# A minibinder against a Leuconostoc S24 family peptidase

The starting design is a 79-residue minibinder set against an S24 family peptidase from Leuconostoc.

Target sequence: MTSEQYLLDGKTELVPYDGEVPPHDFALVVNGDSMLPLFEDKQIIFVNKTKDVRSGQIVIADYDQQAYVKKLVKDENGCRLVSLNKQYKDLPINEEHETSIFGVVVL

Starting design: QRSRSYAPVPVFPQDPEEVRRFAAREFRRLLRREGLRGERELRRLRREVARIVRILGFLGDEILDLRPDLDEVMREFRQ

Structure prediction before any mutation:
Amino acid sequence: MTSEQYLLDGKTELVPYDGEVPPHDFALVVNGDSMLPLFEDKQIIFVNKTKDVRSGQIVIADYDQQAYVKKLVKDENGCRLVSLNKQYKDLPINEEHETSIFGVVVL
Amino acid sequence: QRSRSYAPVPVFPQDPEEVRRFAAREFRRLLRREGLRGERELRRLRREVARIVRILGFLGDEILDLRPDLDEVMREFRQ
């Protein structure tokens, strides 16, 4: 078992959830409002662990040693992480920034 | 009527200071479990722990610097 999987398999508790719980690799709790109106602060989201991601998907990313939930966008202007809340700046994905995609949020 | 589902959510500290202590504790535990001795392997594990703790605890707008806490664990293991 990798160190990553060991930490992800740590202690969990069952929390009441309105709606169906989809197939997923793990759940996370959102902190902040950068993805409003899609995700509220403290909302439970479900994630599939994968590096196989496409433009338009909501991803969990480690970007310059910070963790984010944002939309991946790739177009003629390049690749970037985009907040749905327009008060937040786009995070460009290029050689100047250390970026690792951790997984895709299940919608 | 409406049925209730249950989601398995990681049990994770909400206070940044508790998150830093959690990171140090888990790094220490993993070092003992894996028996790592090389500097390259220690630094790799440090990065992995920091990354996962950031993902579990701080998705969004908060900046969390785990370096001082994890560096202290590194110093302990280097003797």

All structures and binding effects here are model predictions, and experiments might disagree.

The binder's strand pairs with a target strand, A7 with target V15 and V9 with target E13. Its first helix rests on target Y6 and L7, while its second lays I55 against target L28 and F102. In the following loop, L59 nestles among target L28, I60, A67 and Y68, and G60 shares a backbone hydrogen bond with target A67.

## The strand and the loops

The first candidate combines S5E, Y6K and E62G. Binder S5 hydrogen-bonds to target Y17 and G19, binder Y6 lies along target L14 to P16, and E62 grazes target Q66. With these edits, the binder likely ranks above the starting design, and it becomes the running best. E5 has no lasting contact, and K6 meets target D18. The strand pairing slides by two residues: A7 now pairs with target Y17, and V9 with target V15. This new register may explain the gain.

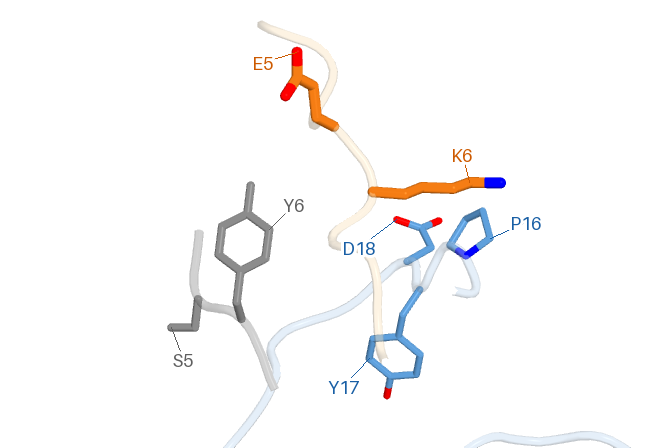
Y6K and S5E near target P16, Y17 and D18, with the old binder laid onto the new pose, old side chains gray, new ones orange and target residues blue. Only one of the repeated predictions is pictured each time, with dashes for its possible hydrogen bonds; the description keeps to bonds found in a majority of the models.

Next come E18Y and D61H. E18 sits near the like-charged target E13, while D61 hydrogen-bonds to target N31 and S34 and forms a salt bridge with target K70. Binding after these edits is predicted to be weaker. Y18 only brushes target K11, and H61 holds just target N31. Losing the salt bridge may outweigh any relief from repulsion.

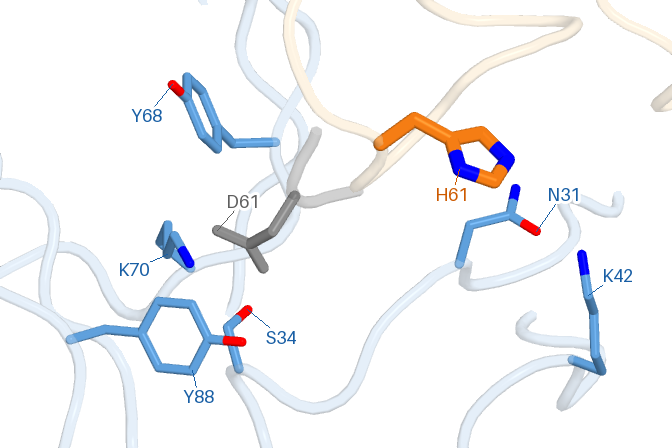
D61H among target N31, S34, K70 and Y88.

V9L and L59F enlarge V9, which touches target Y17 and F46, and L59, which fills the hydrophobic site around target L28, I60 and V69. There is reason to expect that the pair makes binding much weaker. L9 keeps its pairing and adds contacts, but F59 merely skims target N31 and A67. The ring probably cannot fit where leucine does.

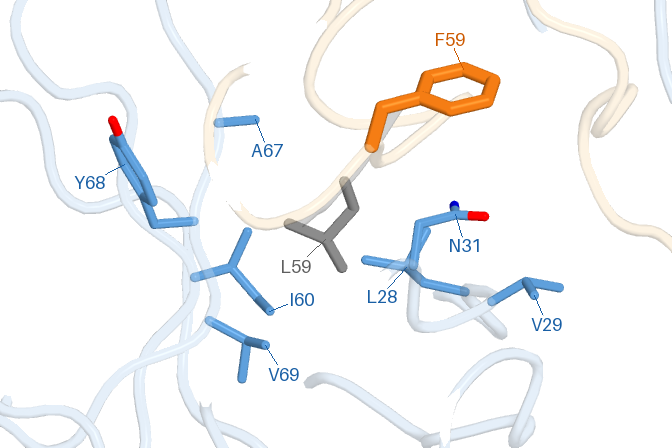
L59F beside target L28, N31, I60, A67 and V69.

V11K and G60Y alter V11, which lies against target V15, A27, V29 and I44, and G60, the backbone partner of target A67. This variant looks like a far worse binder than the running best, with no reliable pose predicted. Burying a charge or crowding the glycine's position could each be responsible.

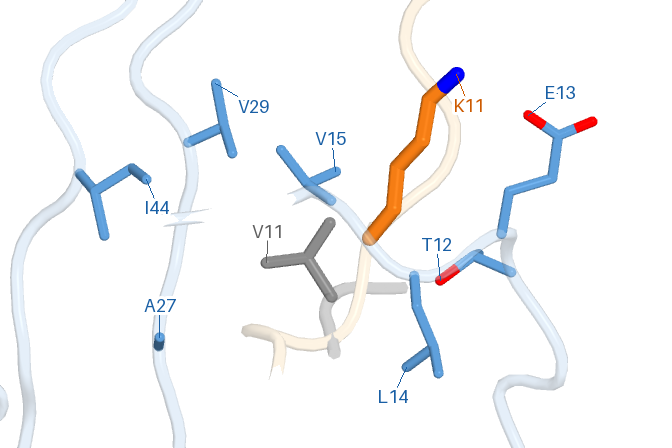
V11K near target V15, A27, V29 and I44.

## The helices and their flanking contacts

I52N and I63P replace isoleucines that touch target E4 and Q66, respectively. Together they appear detrimental to predicted binding. N52 stays against target E4 and hydrogen-bonds to target S3, while P63 hardly reaches target Q66. The new bond may not repay the loss of nonpolar surface.

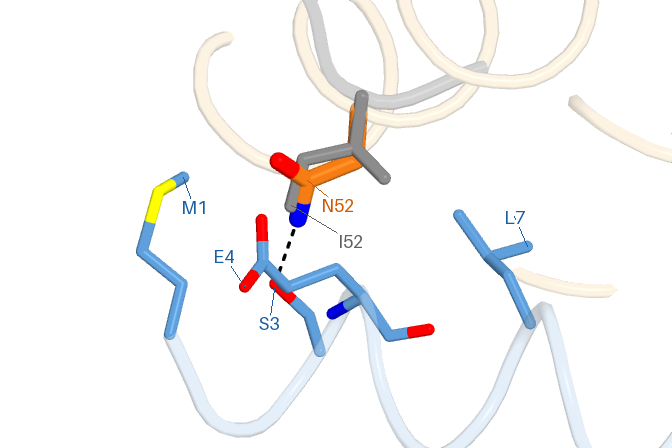
I52N beside target S3, E4 and L7.

L56S and G60M change L56, in light contact with target L7, L8, F26 and L28, and the glycine paired with target A67. With these edits, the binder likely ranks far below the running best. No dependable pose emerges. Glycine allows close approach and unusual backbone angles, so its loss is again a suspect, though serine also removes hydrophobic bulk.

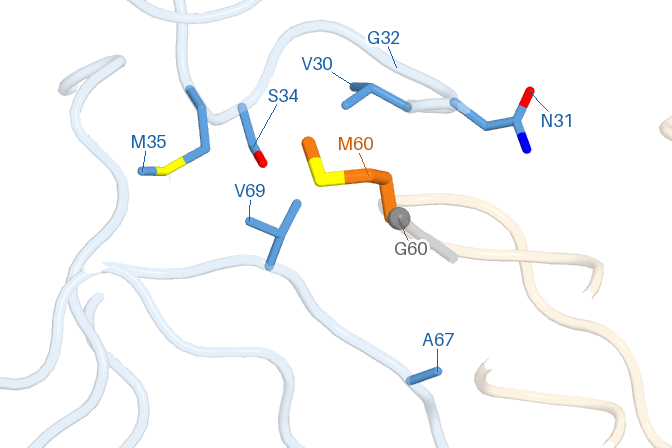
G60M near target N31, G32 and A67.

K6P, P13N and E26L come together. K6 touches target D18, P13 meets target K11 and E13, and E26 rests on target L7. Predicted binding after these edits is about the same, and they are not kept. P6 settles against target P16 and Y17, and N13 hydrogen-bonds to target K11 and E13, but L26 loses steady contact. Gains and losses may cancel.

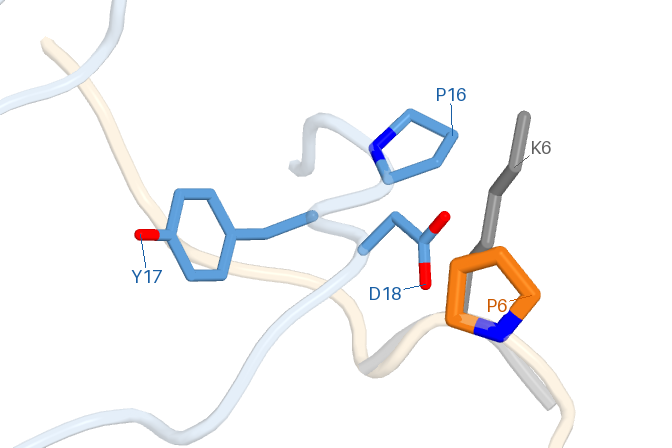
K6P alongside target P16, Y17 and D18.

I52L and I55M edit the second helix, where I52 meets target E4 and I55 meets target I60 and F102. There is reason to expect that they make binding much weaker. L52 adds target L7, while M55 keeps target F102 but trades target I60 for A67. Both edits preserve hydrophobicity, so shape probably matters here.

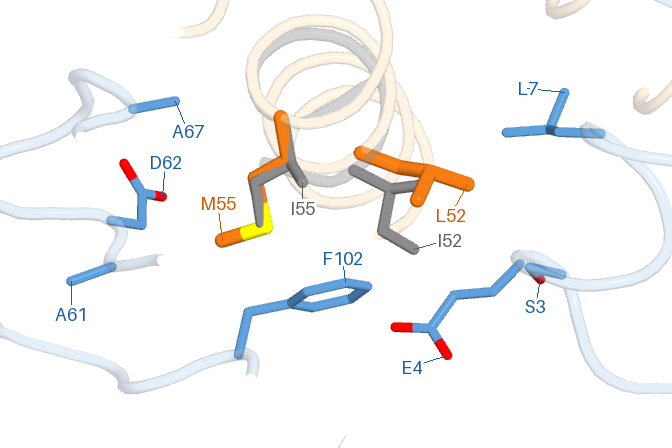
I55M and I52L near target E4, L7, A67 and F102.

A7S and R67N change A7, paired with target Y17, and R67, a third-helix residue without steady contact. In the model, this variant looks like a better binder than the running best, and it takes that place. S7 retains the pairing, and N67 hydrogen-bonds to target Q65. That bond may help, though neither edit is tested alone.

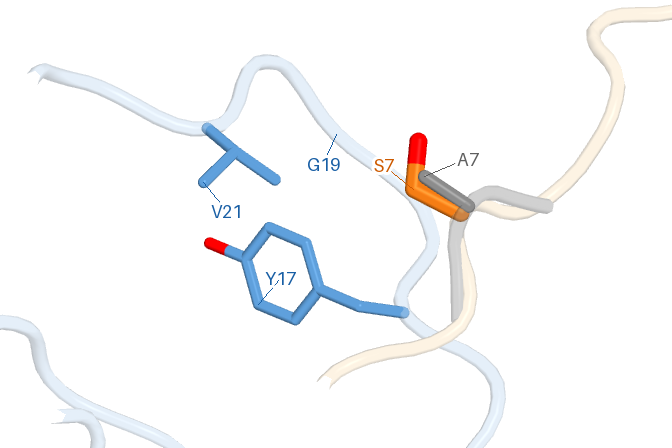
A7S near target Y17, G19 and V21.

F22Y and I55L alter F22, against target L7 and K11, and I55, against target L28, I60 and F102. The pair appears strongly detrimental to predicted binding. Y22 keeps the same partners, whereas L55 leaves target L28 and I60 and touches target A67 and F102. This echoes methionine, suggesting that isoleucine's branching close to the backbone suits the site.

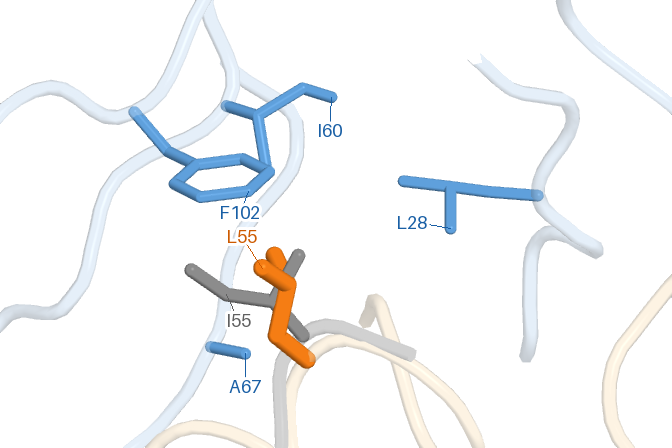
I55L among target L28, I60, A67 and F102.

## The loops and the hydrophobic patch

Another candidate joins K6Y, E26N and D61A. K6 lies along target P16 to D18, E26 touches target Y6 and L7, and D61 bonds with target residues including N31, S34 and K70. With these edits, the binder likely ranks far below the running best. The model cannot place it reliably, so loss of the aspartate's polar network is only one possible cause.

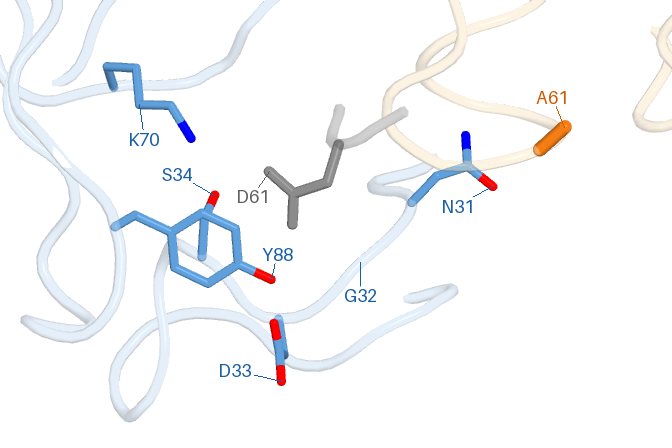
D61A near target N31, S34 and K70, with the variant laid onto the earlier design's pose.

R4K and I63L change residues that only graze target D18 and Q66, respectively. Binding after these edits is expected to be weaker. K4 has no lasting contact, while L63 sits more fully against target Q66. These small shifts do not clearly explain the decline.

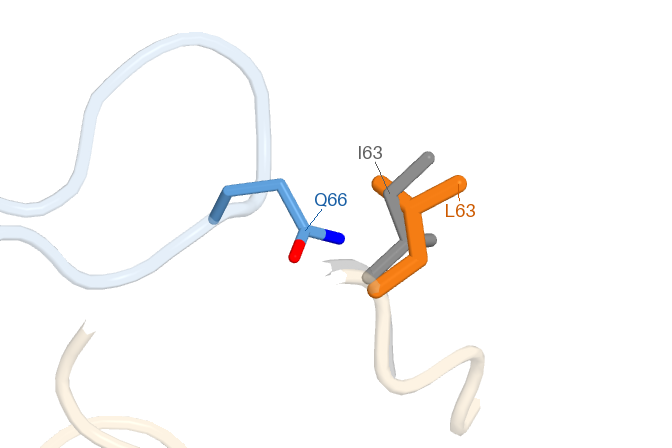
I63L beside target Q66.

R54K, L56I and G60R follow. R54 forms a salt bridge with target D62 and hydrogen-bonds to the backbone of target Q65, L56 touches target L7 and F26, and G60 pairs with target A67. There is reason to expect that these edits make binding much weaker. As with the earlier replacements of G60, no trustworthy pose results. That pattern implicates the glycine, although other edits always accompany its loss.

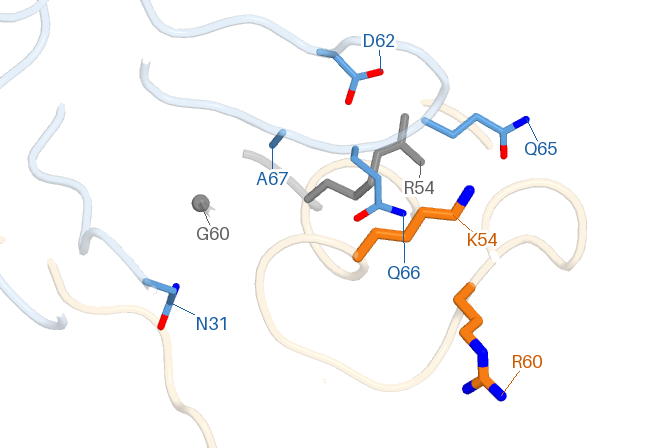
G60R and R54K near target D62, Q65 and A67, with the variant laid onto the earlier design's pose.

F58N and I63P alter F58, which skims target N31 and A67, and I63, which skims target Q66. In the model, this variant looks like a better binder than the running best, and both edits are carried forward. N58 remains peripheral, and P63 rests against target Q66. Binder D61 still touches target N31 but loses its backbone bond there. Proline may steady the loop, but since I63P fares worse alongside I52N, either its effect depends on context or the partner edits decide the outcome.

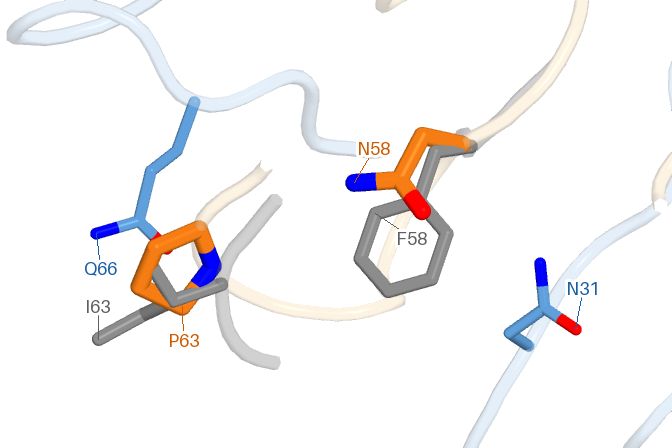
F58N and I63P near target N31 and Q66.

K6F, R25W and I55Q replace K6, along target P16 to D18, R25, near the like-charged target K11, and I55, on target I60 and F102. The combination appears strongly detrimental to predicted binding, and its pose is uncertain. A polar glutamine on the hydrophobic patch is a plausible cause, though either new aromatic residue could contribute.

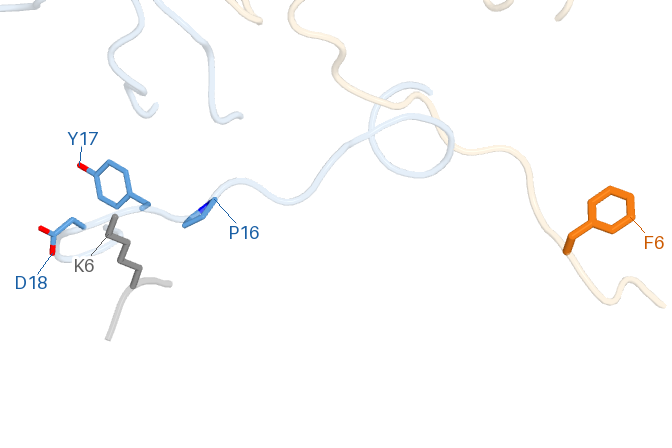
K6F near target P16, Y17 and D18, with the variant laid onto the earlier design's pose.

S7A and P63G change S7, paired with target Y17, and P63, against target Q66. With these edits, the binder likely ranks below the running best. A7 loses the backbone bond, and G63 scarcely meets target Q66. Alanine makes that bond in earlier designs, so serine is not required for it, and a looser loop may share the blame.

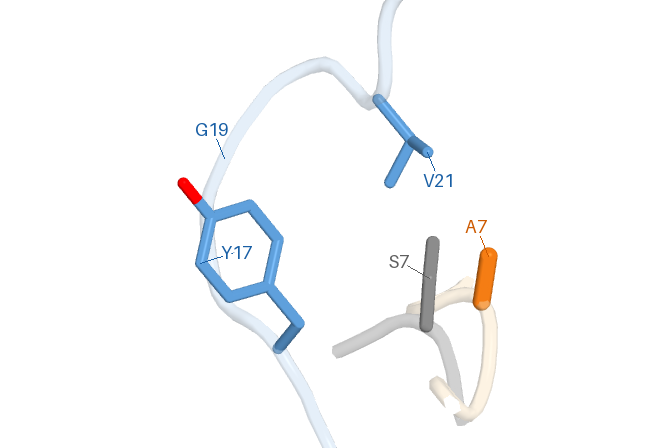
S7A near target Y17, G19 and V21.

P8R, L56R and R78E replace P8, on target L14, L56, on target L7 and F26, and R78, which has no steady contact. Binding after these edits is predicted to be much weaker. R8 still touches target L14, and E78 stays free. R56 exchanges hydrophobic packing for a hydrogen bond to the backbone of target L7, probably a poor trade on this nonpolar surface.

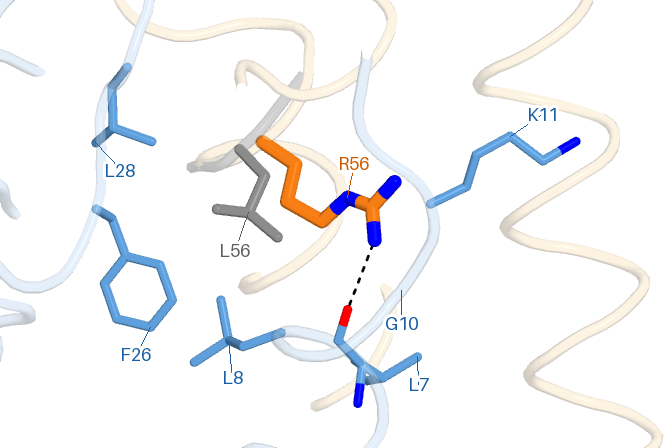
L56R among target L7, L8, F26 and L28.

## The whole interface

The best design overall carries S5E, Y6K, A7S, F58N, E62G, I63P and R67N. It is predicted to bind far better than the starting design, with a confidently modelled interface.

Final design: QRSREKSPVPVFPQDPEEVRRFAAREFRRLLRREGLRGERELRRLRREVARIVRILGNLGDGPLDLNPDLDEVMREFRQ

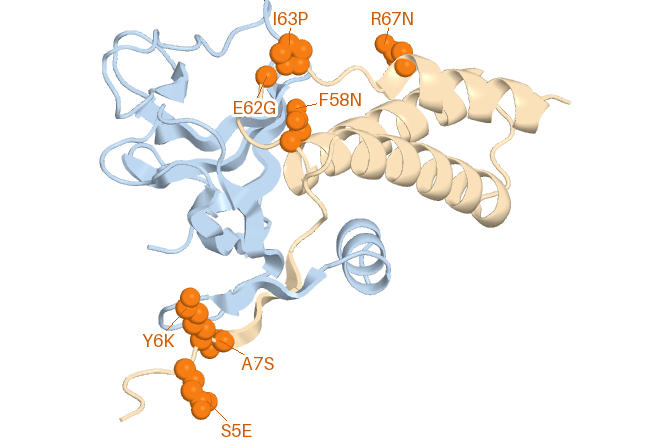
The final complex, with the target pale blue, the binder pale orange and side chains that differ from the start as orange spheres.

The predictions favor a binder strand whose positions 7, 9 and 11 pair with target Y17, V15 and E13, with valines at 9 and 11 covering hydrophobic surface. They also favor closely fitting aliphatic side chains: I55 on target I60 and F102, L56 on target L7 and F26, and L59 in the site around target L28 and V69, followed by glycine at 60.

Around this core, the favored binder keeps I52 against the target helix, R54 opposite target D62, and aspartate at 61, although that residue's contacts vary. The predicted gains come with grouped edits at the margins, including K6, S7, P63 and N67. The predictions argue against charge at binder positions 11 and 56, extra bulk at 59 and 60, and even conservative swaps at 55, with the caution that none of these edits is tested alone.